The target is the bacterial small ribosomal subunit protein uS2.

Target sequence: MSVVNMKHLLEAGVHFGHQTKRWNPKMRPFIFTARNGIHIIDLRITAEKCEQAYATVRQIAQSGGNIVFVGTKKQAQDIVKDEAKRCGAHYVNQRWFGGTLTNFVTIHTRIEKLRELEEKEVTGELKRLPIKEYMGYKKEREKLQKFLDGLRNMDTLPQAIFVTDTHKDRAAIIEARKQNITVIAIVDTNSDPDEIDIPIPGNDDAIRSIKFFTQLIASAMIEGREGVDVMRPSEEDEEENETVSMEEVVAQEVLIDNIENFDGSEEVKKPDVEVKYSQYDEEE

Starting minibinder sequence: DDDDEEAEERKEQAKELIEATREIIKDARENADEGDEELIEMLEILEDLPEKQEKELDKVEDLDSPEYKRFIDLMLQGYELMYKIYDR

Co-folded model of the target and the binder:
Amino acid sequence: MSVVNMKHLLEAGVHFGHQTKRWNPKMRPFIFTARNGIHIIDLRITAEKCEQAYATVRQIAQSGGNIVFVGTKKQAQDIVKDEAKRCGAHYVNQRWFGGTLTNFVTIHTRIEKLRELEEKEVTGELKRLPIKEYMGYKKEREKLQKFLDGLRNMDTLPQAIFVTDTHKDRAAIIEARKQNITVIAIVDTNSDPDEIDIPIPGNDDAIRSIKFFTQLIASAMIEGREGVDVMRPSEEDEEENETVSMEEVVAQEVLIDNIENFDGSEEVKKPDVEVKYSQYDEEE
Amino acid sequence: DDDDEEAEERKEQAKELIEATREIIKDARENADEGDEELIEMLEILEDLPEKQEKELDKVEDLDSPEYKRFIDLMLQGYELMYKIYDR
């Protein structure tokens, strides 16, 4: 509740479930009701699971651990890459190779080769080779970069993975479960939530929905790392205050309350309950 | 353009959701205790929301517009009322 509110979820469009009979009955606990072939996700549960996921990821980061963002679906590929880079996590957005977690020794060898080729390119060592040999190494580096760039700094197994689509990236889920790695995933109405440790009910196909959840996880990583990296004097962000970064953003927008009165000057009781601030005074 | 297609697809999905919500509201009204004045008041507000939601949705041209934000606020109001009614 304090990390995510229902308005954020609605704005992101996370509540549009699948319209067809392809729903998975195991998703019933996450569905508020169904009418006209539409399964309505219970957004209160979504908010709850977002808080659970956020706290888990923050703790992982706080302890010095890391996670892998997994999203190979076209809508998720850039989001997963950008957010993982923003928070310093690992990612897989092109293709999940079997054994990435369950045979990590082999994958780590390929990551070391990528680092080796990159270093030799920077030092100019490869450019001193005959052009034919140089092009061979360049081609190998580019192939390794395409598929392993998100894992280049992964020297040990992650403590969790975040998966944007449980069907598309099921191989990652299976491997994580075999390694006792926590699985956090967006689960849509056709997903199997029993395979997921922290199932977040929501739309797994719309770009805005995927971005919302992926950004939430990345924000949790950033918050946890701040707590690990620096002993703070104590005045601000005291642990006694709310630990919710989304609520911190809202609190820091207190100054904006005055501007909102242009349109939201409104006699409804608790103005915080509703619709305030949905708009800005617009110059254009 | 892909953004325009996403907005149109989202609007179509939202219209279907509004229609499903009308059925939920109808069911809630049929089962309401007419002696429960607080419940009846919530139902009266909730019953007016689908039309308001549709009016704002019809004005939406893109998902960053003020009209979409007003639509979202009306949807939020509807969800909050449905949850309160359901929890009774």

All structures here are modeled, so every effect on binding is a prediction rather than a measurement.

What happens when the starting binder receives E16A and L17R?

Result: The variant is predicted to be deleterious and is dropped. In helix 1, Ala16 loses the glutamate's hydrogen bond to target Gln19. Leu17 lies against target Phe16 and Ile40; arginine keeps Phe16 and reaches His15 and the His39 backbone, but leaves Ile40. New polar contacts may not repay the lost hydrophobic one.

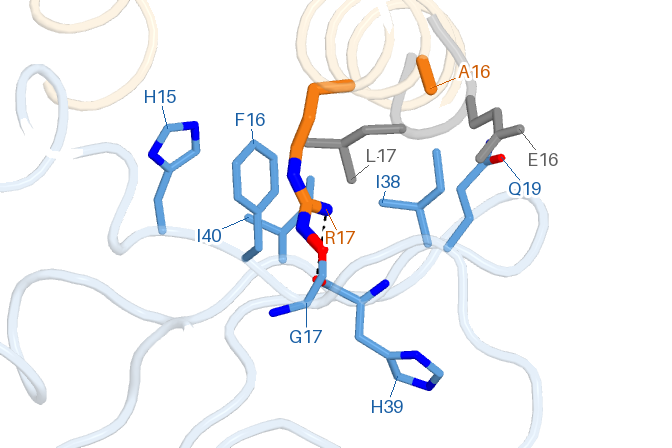
L17R and E16A near target Phe16, Gln19 and Ile40, with old side chains gray, new ones orange and target residues blue. These views use one predicted model apiece and draw its polar contacts as dashes; the description keeps to bonds found in a majority of the models.

How does the starting design respond to R10T, I24K and L76P?

Result: It is far less likely to bind, by the model, and cannot be placed reliably. Originally, Arg10 rests on target Phe16, Ile24 on target Thr33 and Arg35, and Leu76 on target Met6, Lys7 and Leu10. Proline may disrupt helix 3, and Lys24 could repel target Arg35.

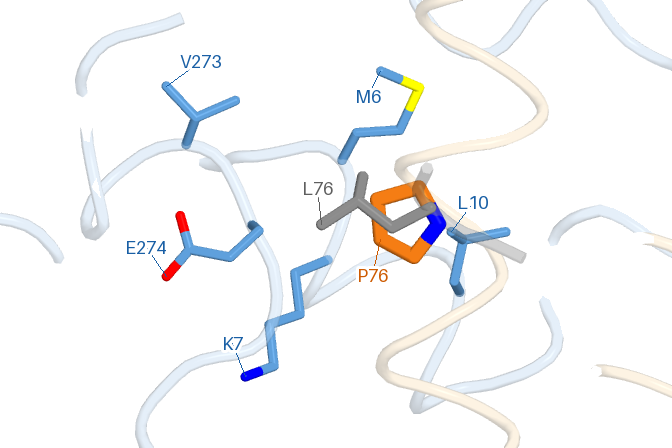
L76P beside target Met6, Lys7 and Leu10.

What do E6Q, L17H and Y68K do to the starting design?

Result: This variant is inferior by the score. Gln6 loses only a faint contact with target Arg208, but Lys68 puts a like charge near that arginine. His17 trades target Phe16 and Ile40 for His15, again suggesting that this patch prefers leucine's hydrocarbon side chain.

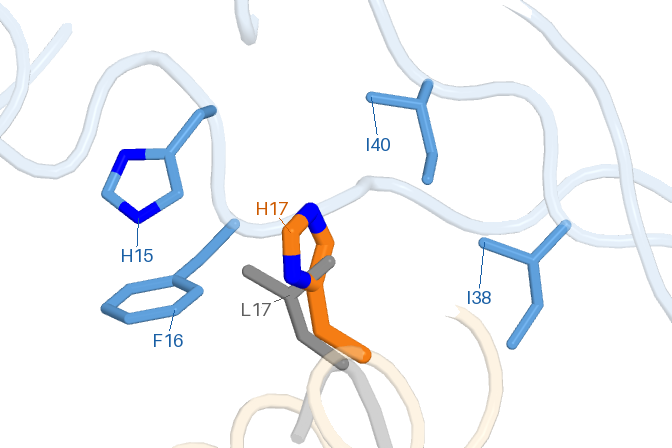
L17H near target His15, Phe16 and Ile40.

How does the starting design fare with A14E, E16R and D73V?

Result: The combination is predicted to be beneficial and becomes the best design so far. The binder repositions, and Glu14 keeps alanine's contact with target Phe16 while adding a hydrogen bond to target His15. Arg16 gives up the bond to target Gln19, and Val73 loses the salt bridge to target Lys7, only grazing Val250. The His15 bond is a plausible gain, though no edit is isolated.

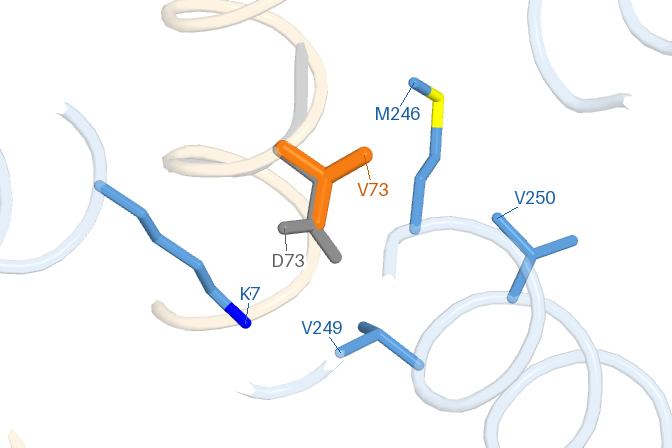
D73V with target Lys7, Met246, Val249 and Val250.

What follows from adding I45P and Y83L to this design?

Result: The variant is less likely to bind, by the model. Tyr83 in helix 3 touches target Met6, Phe32 and Arg44 and hydrogen-bonds to the Leu43 backbone. Leucine, shorter and without a hydroxyl, keeps only Phe32 and Arg44. Position 45 has no lasting target contact either way, but proline may distort helix 2.

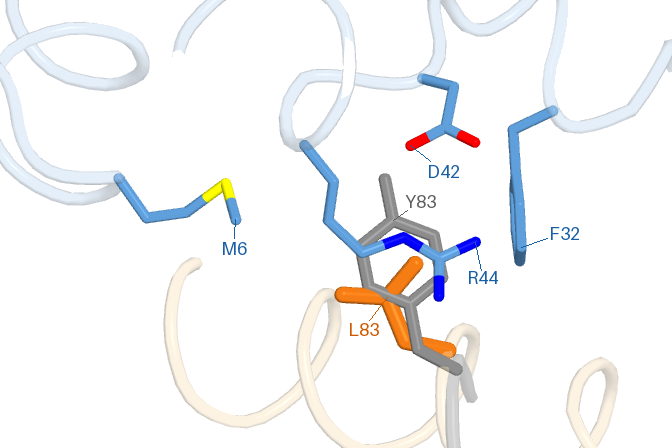
Y83L among target Met6, Phe32 and Arg44.

What is the effect of K52L and R70Y on the best design so far?

Result: The pair is predicted to be strongly deleterious. The binder moves, yet neither position, in helices 2 and 3, holds a consistent target contact before or after. The contacts leave this loss unexplained.

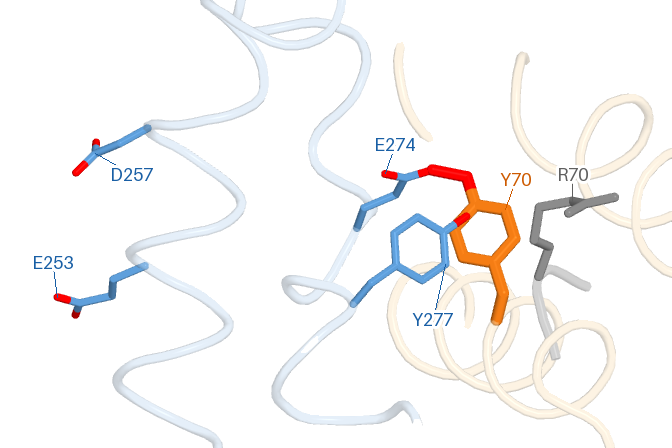
R70Y with target Glu253, Asp257 and Tyr277.

How do R70M and Y86W compare with the best design so far?

Result: They are predicted to be neutral and are not kept. Met70 gains a hydrophobic contact with target Ile256, while Trp86 lies against target Phe32 as tyrosine does. Either aromatic ring seems to serve there.

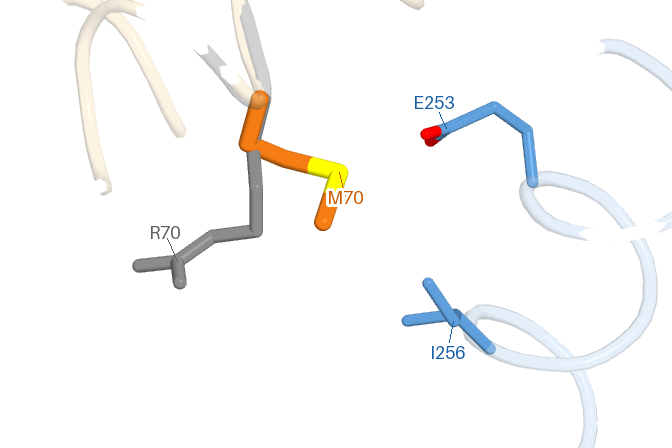
R70M near target Glu253 and Ile256.

What do Q77W and M82Y bring to helix 3?

Result: The variant is inferior by the score. Where glutamine has no lasting contact, Trp77 meets target Gln252, Leu255, Ile256, Ile259 and Val268. Tyr82 keeps methionine's contact with target Phe32. The added contacts do not explain the decline, although the bulkier rings might force a poorer overall fit.

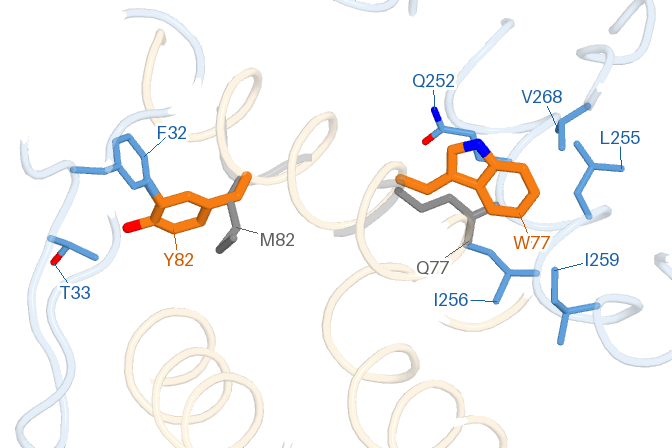
Q77W and M82Y with target Phe32, Leu255, Ile256 and Ile259.

How does the best design so far respond to E6M and Q77E?

Result: The score is essentially unchanged, and the edits are set aside. Met6 loses the salt bridge that Glu6 makes with target Arg208 in this design, and position 77 stays clear of the target. That bridge appears dispensable.

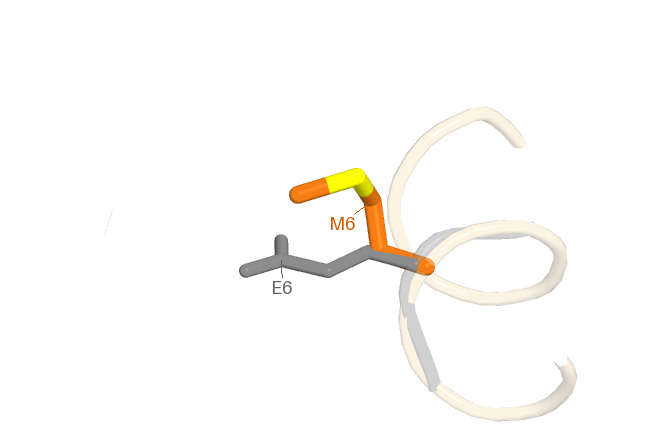
E6M, with no target residue close enough to be drawn.

What happens with I72L, Y83E and K84R, all in helix 3?

Result: This set is predicted to be strongly deleterious, leaving no trustworthy binding arrangement. Beforehand, Ile72 contacts target Leu10 and Glu11, and Lys84 has no regular partner. The likeliest cause is Y83E, which substitutes a charge for the ring against target Met6 and Phe32, although the milder edits may contribute.

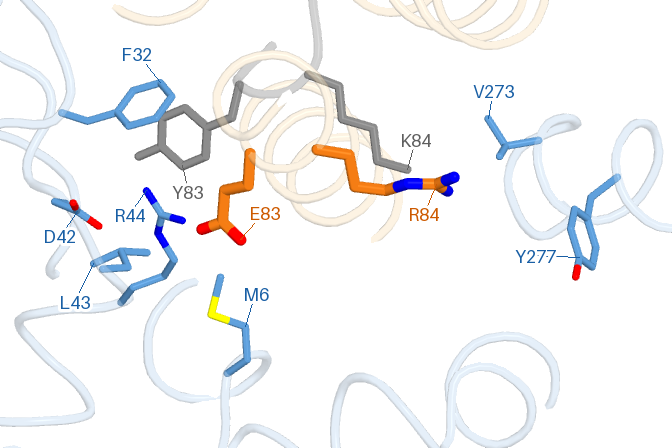
Y83E and K84R near target Met6, Phe32 and Arg44.

What is the effect of R10K, I24V and K84L?

Result: The variant is far inferior by the score, and its position on the target is uncertain. Lysine lacks the flat guanidinium group that Arg10 can offer target Phe16, and valine has less reach than Ile24 toward target Thr33 and Arg35. Lys84 has no steady contact to lose. Even conservative edits may matter here.

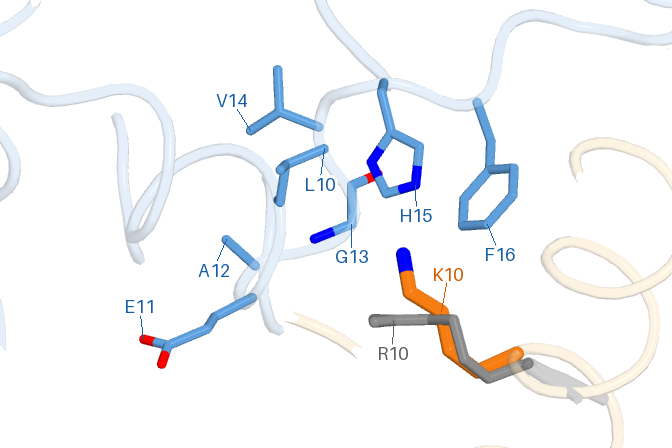
R10K beside target His15 and Phe16.

How do I24Q, R70H and M82W fare?

Result: Binding is much less likely, by the model. Polar Gln24 only brushes target Thr33 and Arg35, where isoleucine sits snugly. His70 picks up a faint contact with target Ile259, and Trp82 stays on target Phe32. Every replacement of Ile24 accompanies a large decline, suggesting that its shape matters, though it never changes alone.

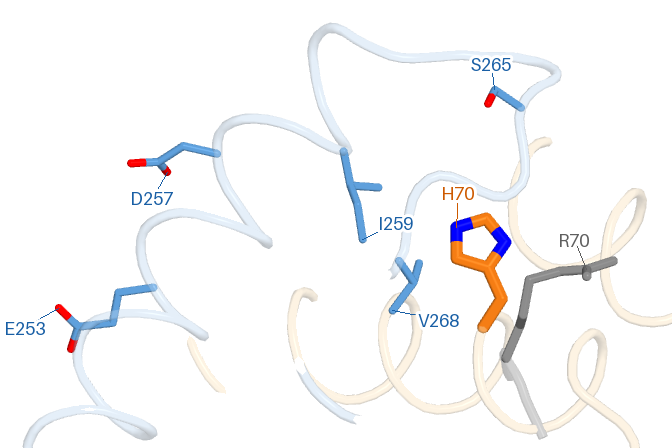
R70H with target Glu253, Asp257 and Ile259.

What comes of L63T, L76Q and K84F?

Result: The variant is predicted to be deleterious. Thr63, in a loop, keeps leucine's contact with target Arg208 and adds a hydrogen bond, while Phe84 finds no partner. Gln76 retains target Met6 but loses Leu10, probably because an amide suits that hydrophobic surface poorly. As the binder resettles, its Ile24 also leaves target Thr33.

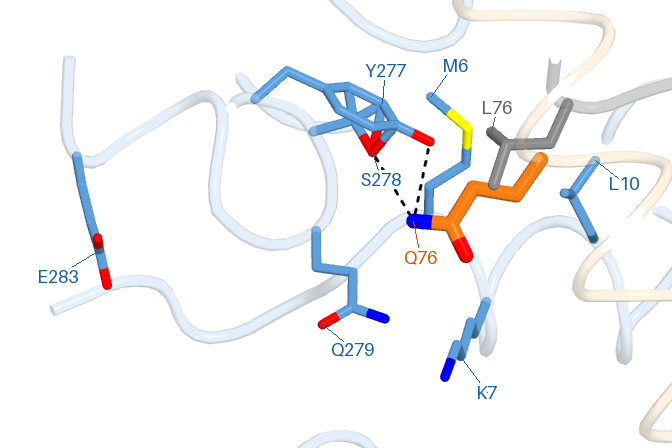
L76Q near target Met6, Lys7 and Leu10.

What do Q13K and R16E do in helix 1?

Result: The pair is predicted to be neutral and is not retained. Lys13 rests on target Phe16 as glutamine does, and Glu16 recovers the hydrogen bond to target Gln19. Arg16 therefore seems unlikely to be the main source of the earlier gain.

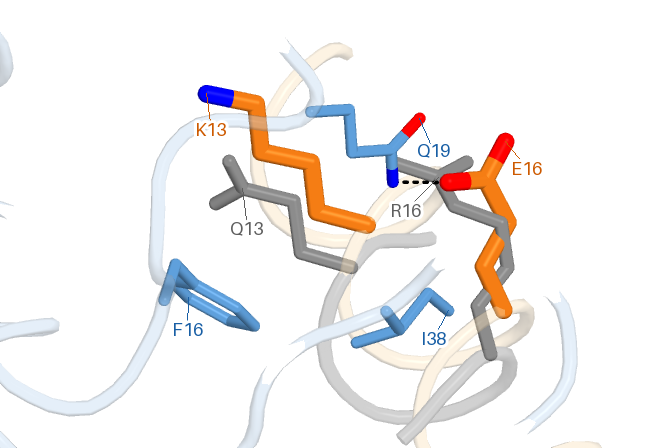
Q13K and R16E with target Phe16, Gln19 and Ile38.

How does the best design so far change with D48K and E80Q?

Result: The variant is superior by the score, and both edits are carried forward. Asp48 in helix 2 has no stable partner, whereas Lys48 forms salt bridges with target Glu253 and Asp257. Position 80 moves from grazing target Met6 to lying against Val244. In the altered arrangement, binder Glu38 and Met42 meet target Met246, and binder Ile45 meets target Val249. Matching the target's acidic helix with a positive charge plausibly helps, though the edits share the credit.

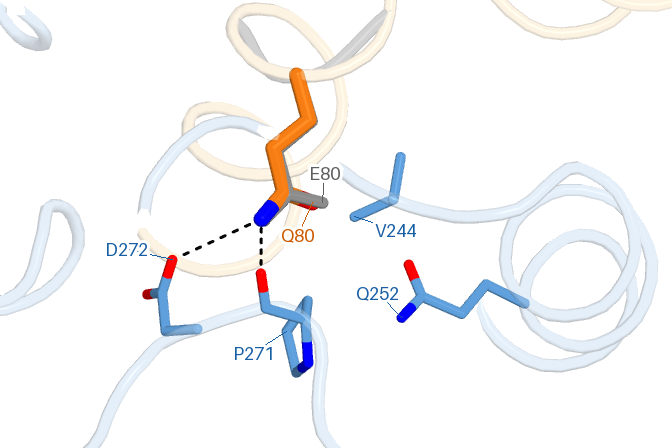
E80Q near target Val244 and Gln252.

What happens when A20D and D64R are added to that design?

Result: The variant is far less likely to bind, by the model, and is dropped. Ala20 fits against target Arg35 and Ile38; aspartate keeps only Ile38, and binder Glu23 and Ile24 also lose Arg35. In the loop, Arg64 forfeits the aspartate's salt bridge to target Arg208. Crowding at position 20 and charge reversal at 64 may both contribute.

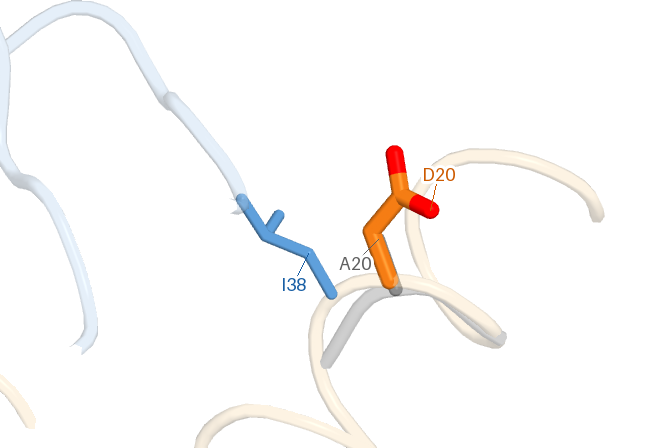
A20D beside target Ile38.

The best design overall carries A14E, E16R, D48K, D73V and E80Q. It is superior to the start by the score, and its interface is predicted with confidence.

Final sequence: DDDDEEAEERKEQEKRLIEATREIIKDARENADEGDEELIEMLEILEKLPEKQEKELDKVEDLDSPEYKRFIVLMLQGYQLMYKIYDR

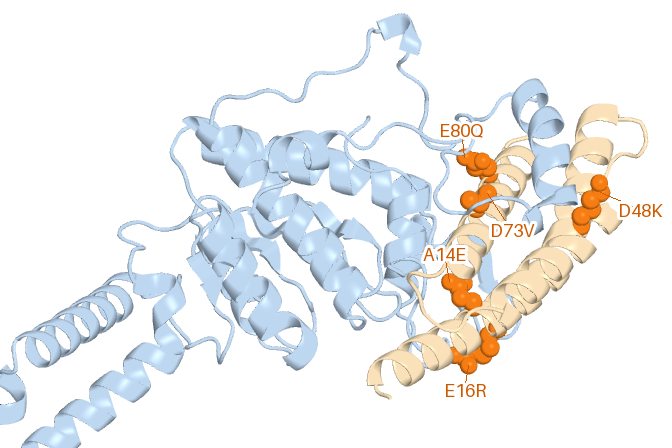
The final complex, with the target pale blue, the binder pale orange and side chains that differ from the start as orange spheres.

The predictions favor a binder that covers the target's hydrophobic patches with closely fitting side chains, although grouped edits make each preference an inference. In helix 1, they favor Arg10 on target Phe16, a hydrogen-bond partner such as Glu14 for target His15, Leu17 on target Ile40, and small Ala20 with branched Ile24 by target Arg35. In helix 3, Leu76, Tyr79 and Tyr83 cover the surface around target Met6, with Tyr83 also bonding to the Leu43 backbone. Binder Met82 and an aromatic residue at 86 cover target Phe32.

Around this core, the modeled interface pairs opposite charges: binder Asp27, Asp64 and Asp87 with target Arg35, Arg208 and Arg44, respectively, and binder Lys48 with target Glu253 and Asp257. Binder Met42, Ile45, Leu49, Val73 and Leu74 add hydrophobic contacts along the target helix from Met246 to Ile259. The predictions disfavor helical prolines, polar replacements at binder positions 17, 20, 24 and 76, losing the ring at 83, adding rings at 70 or 82, and new positive charges near target Arg208.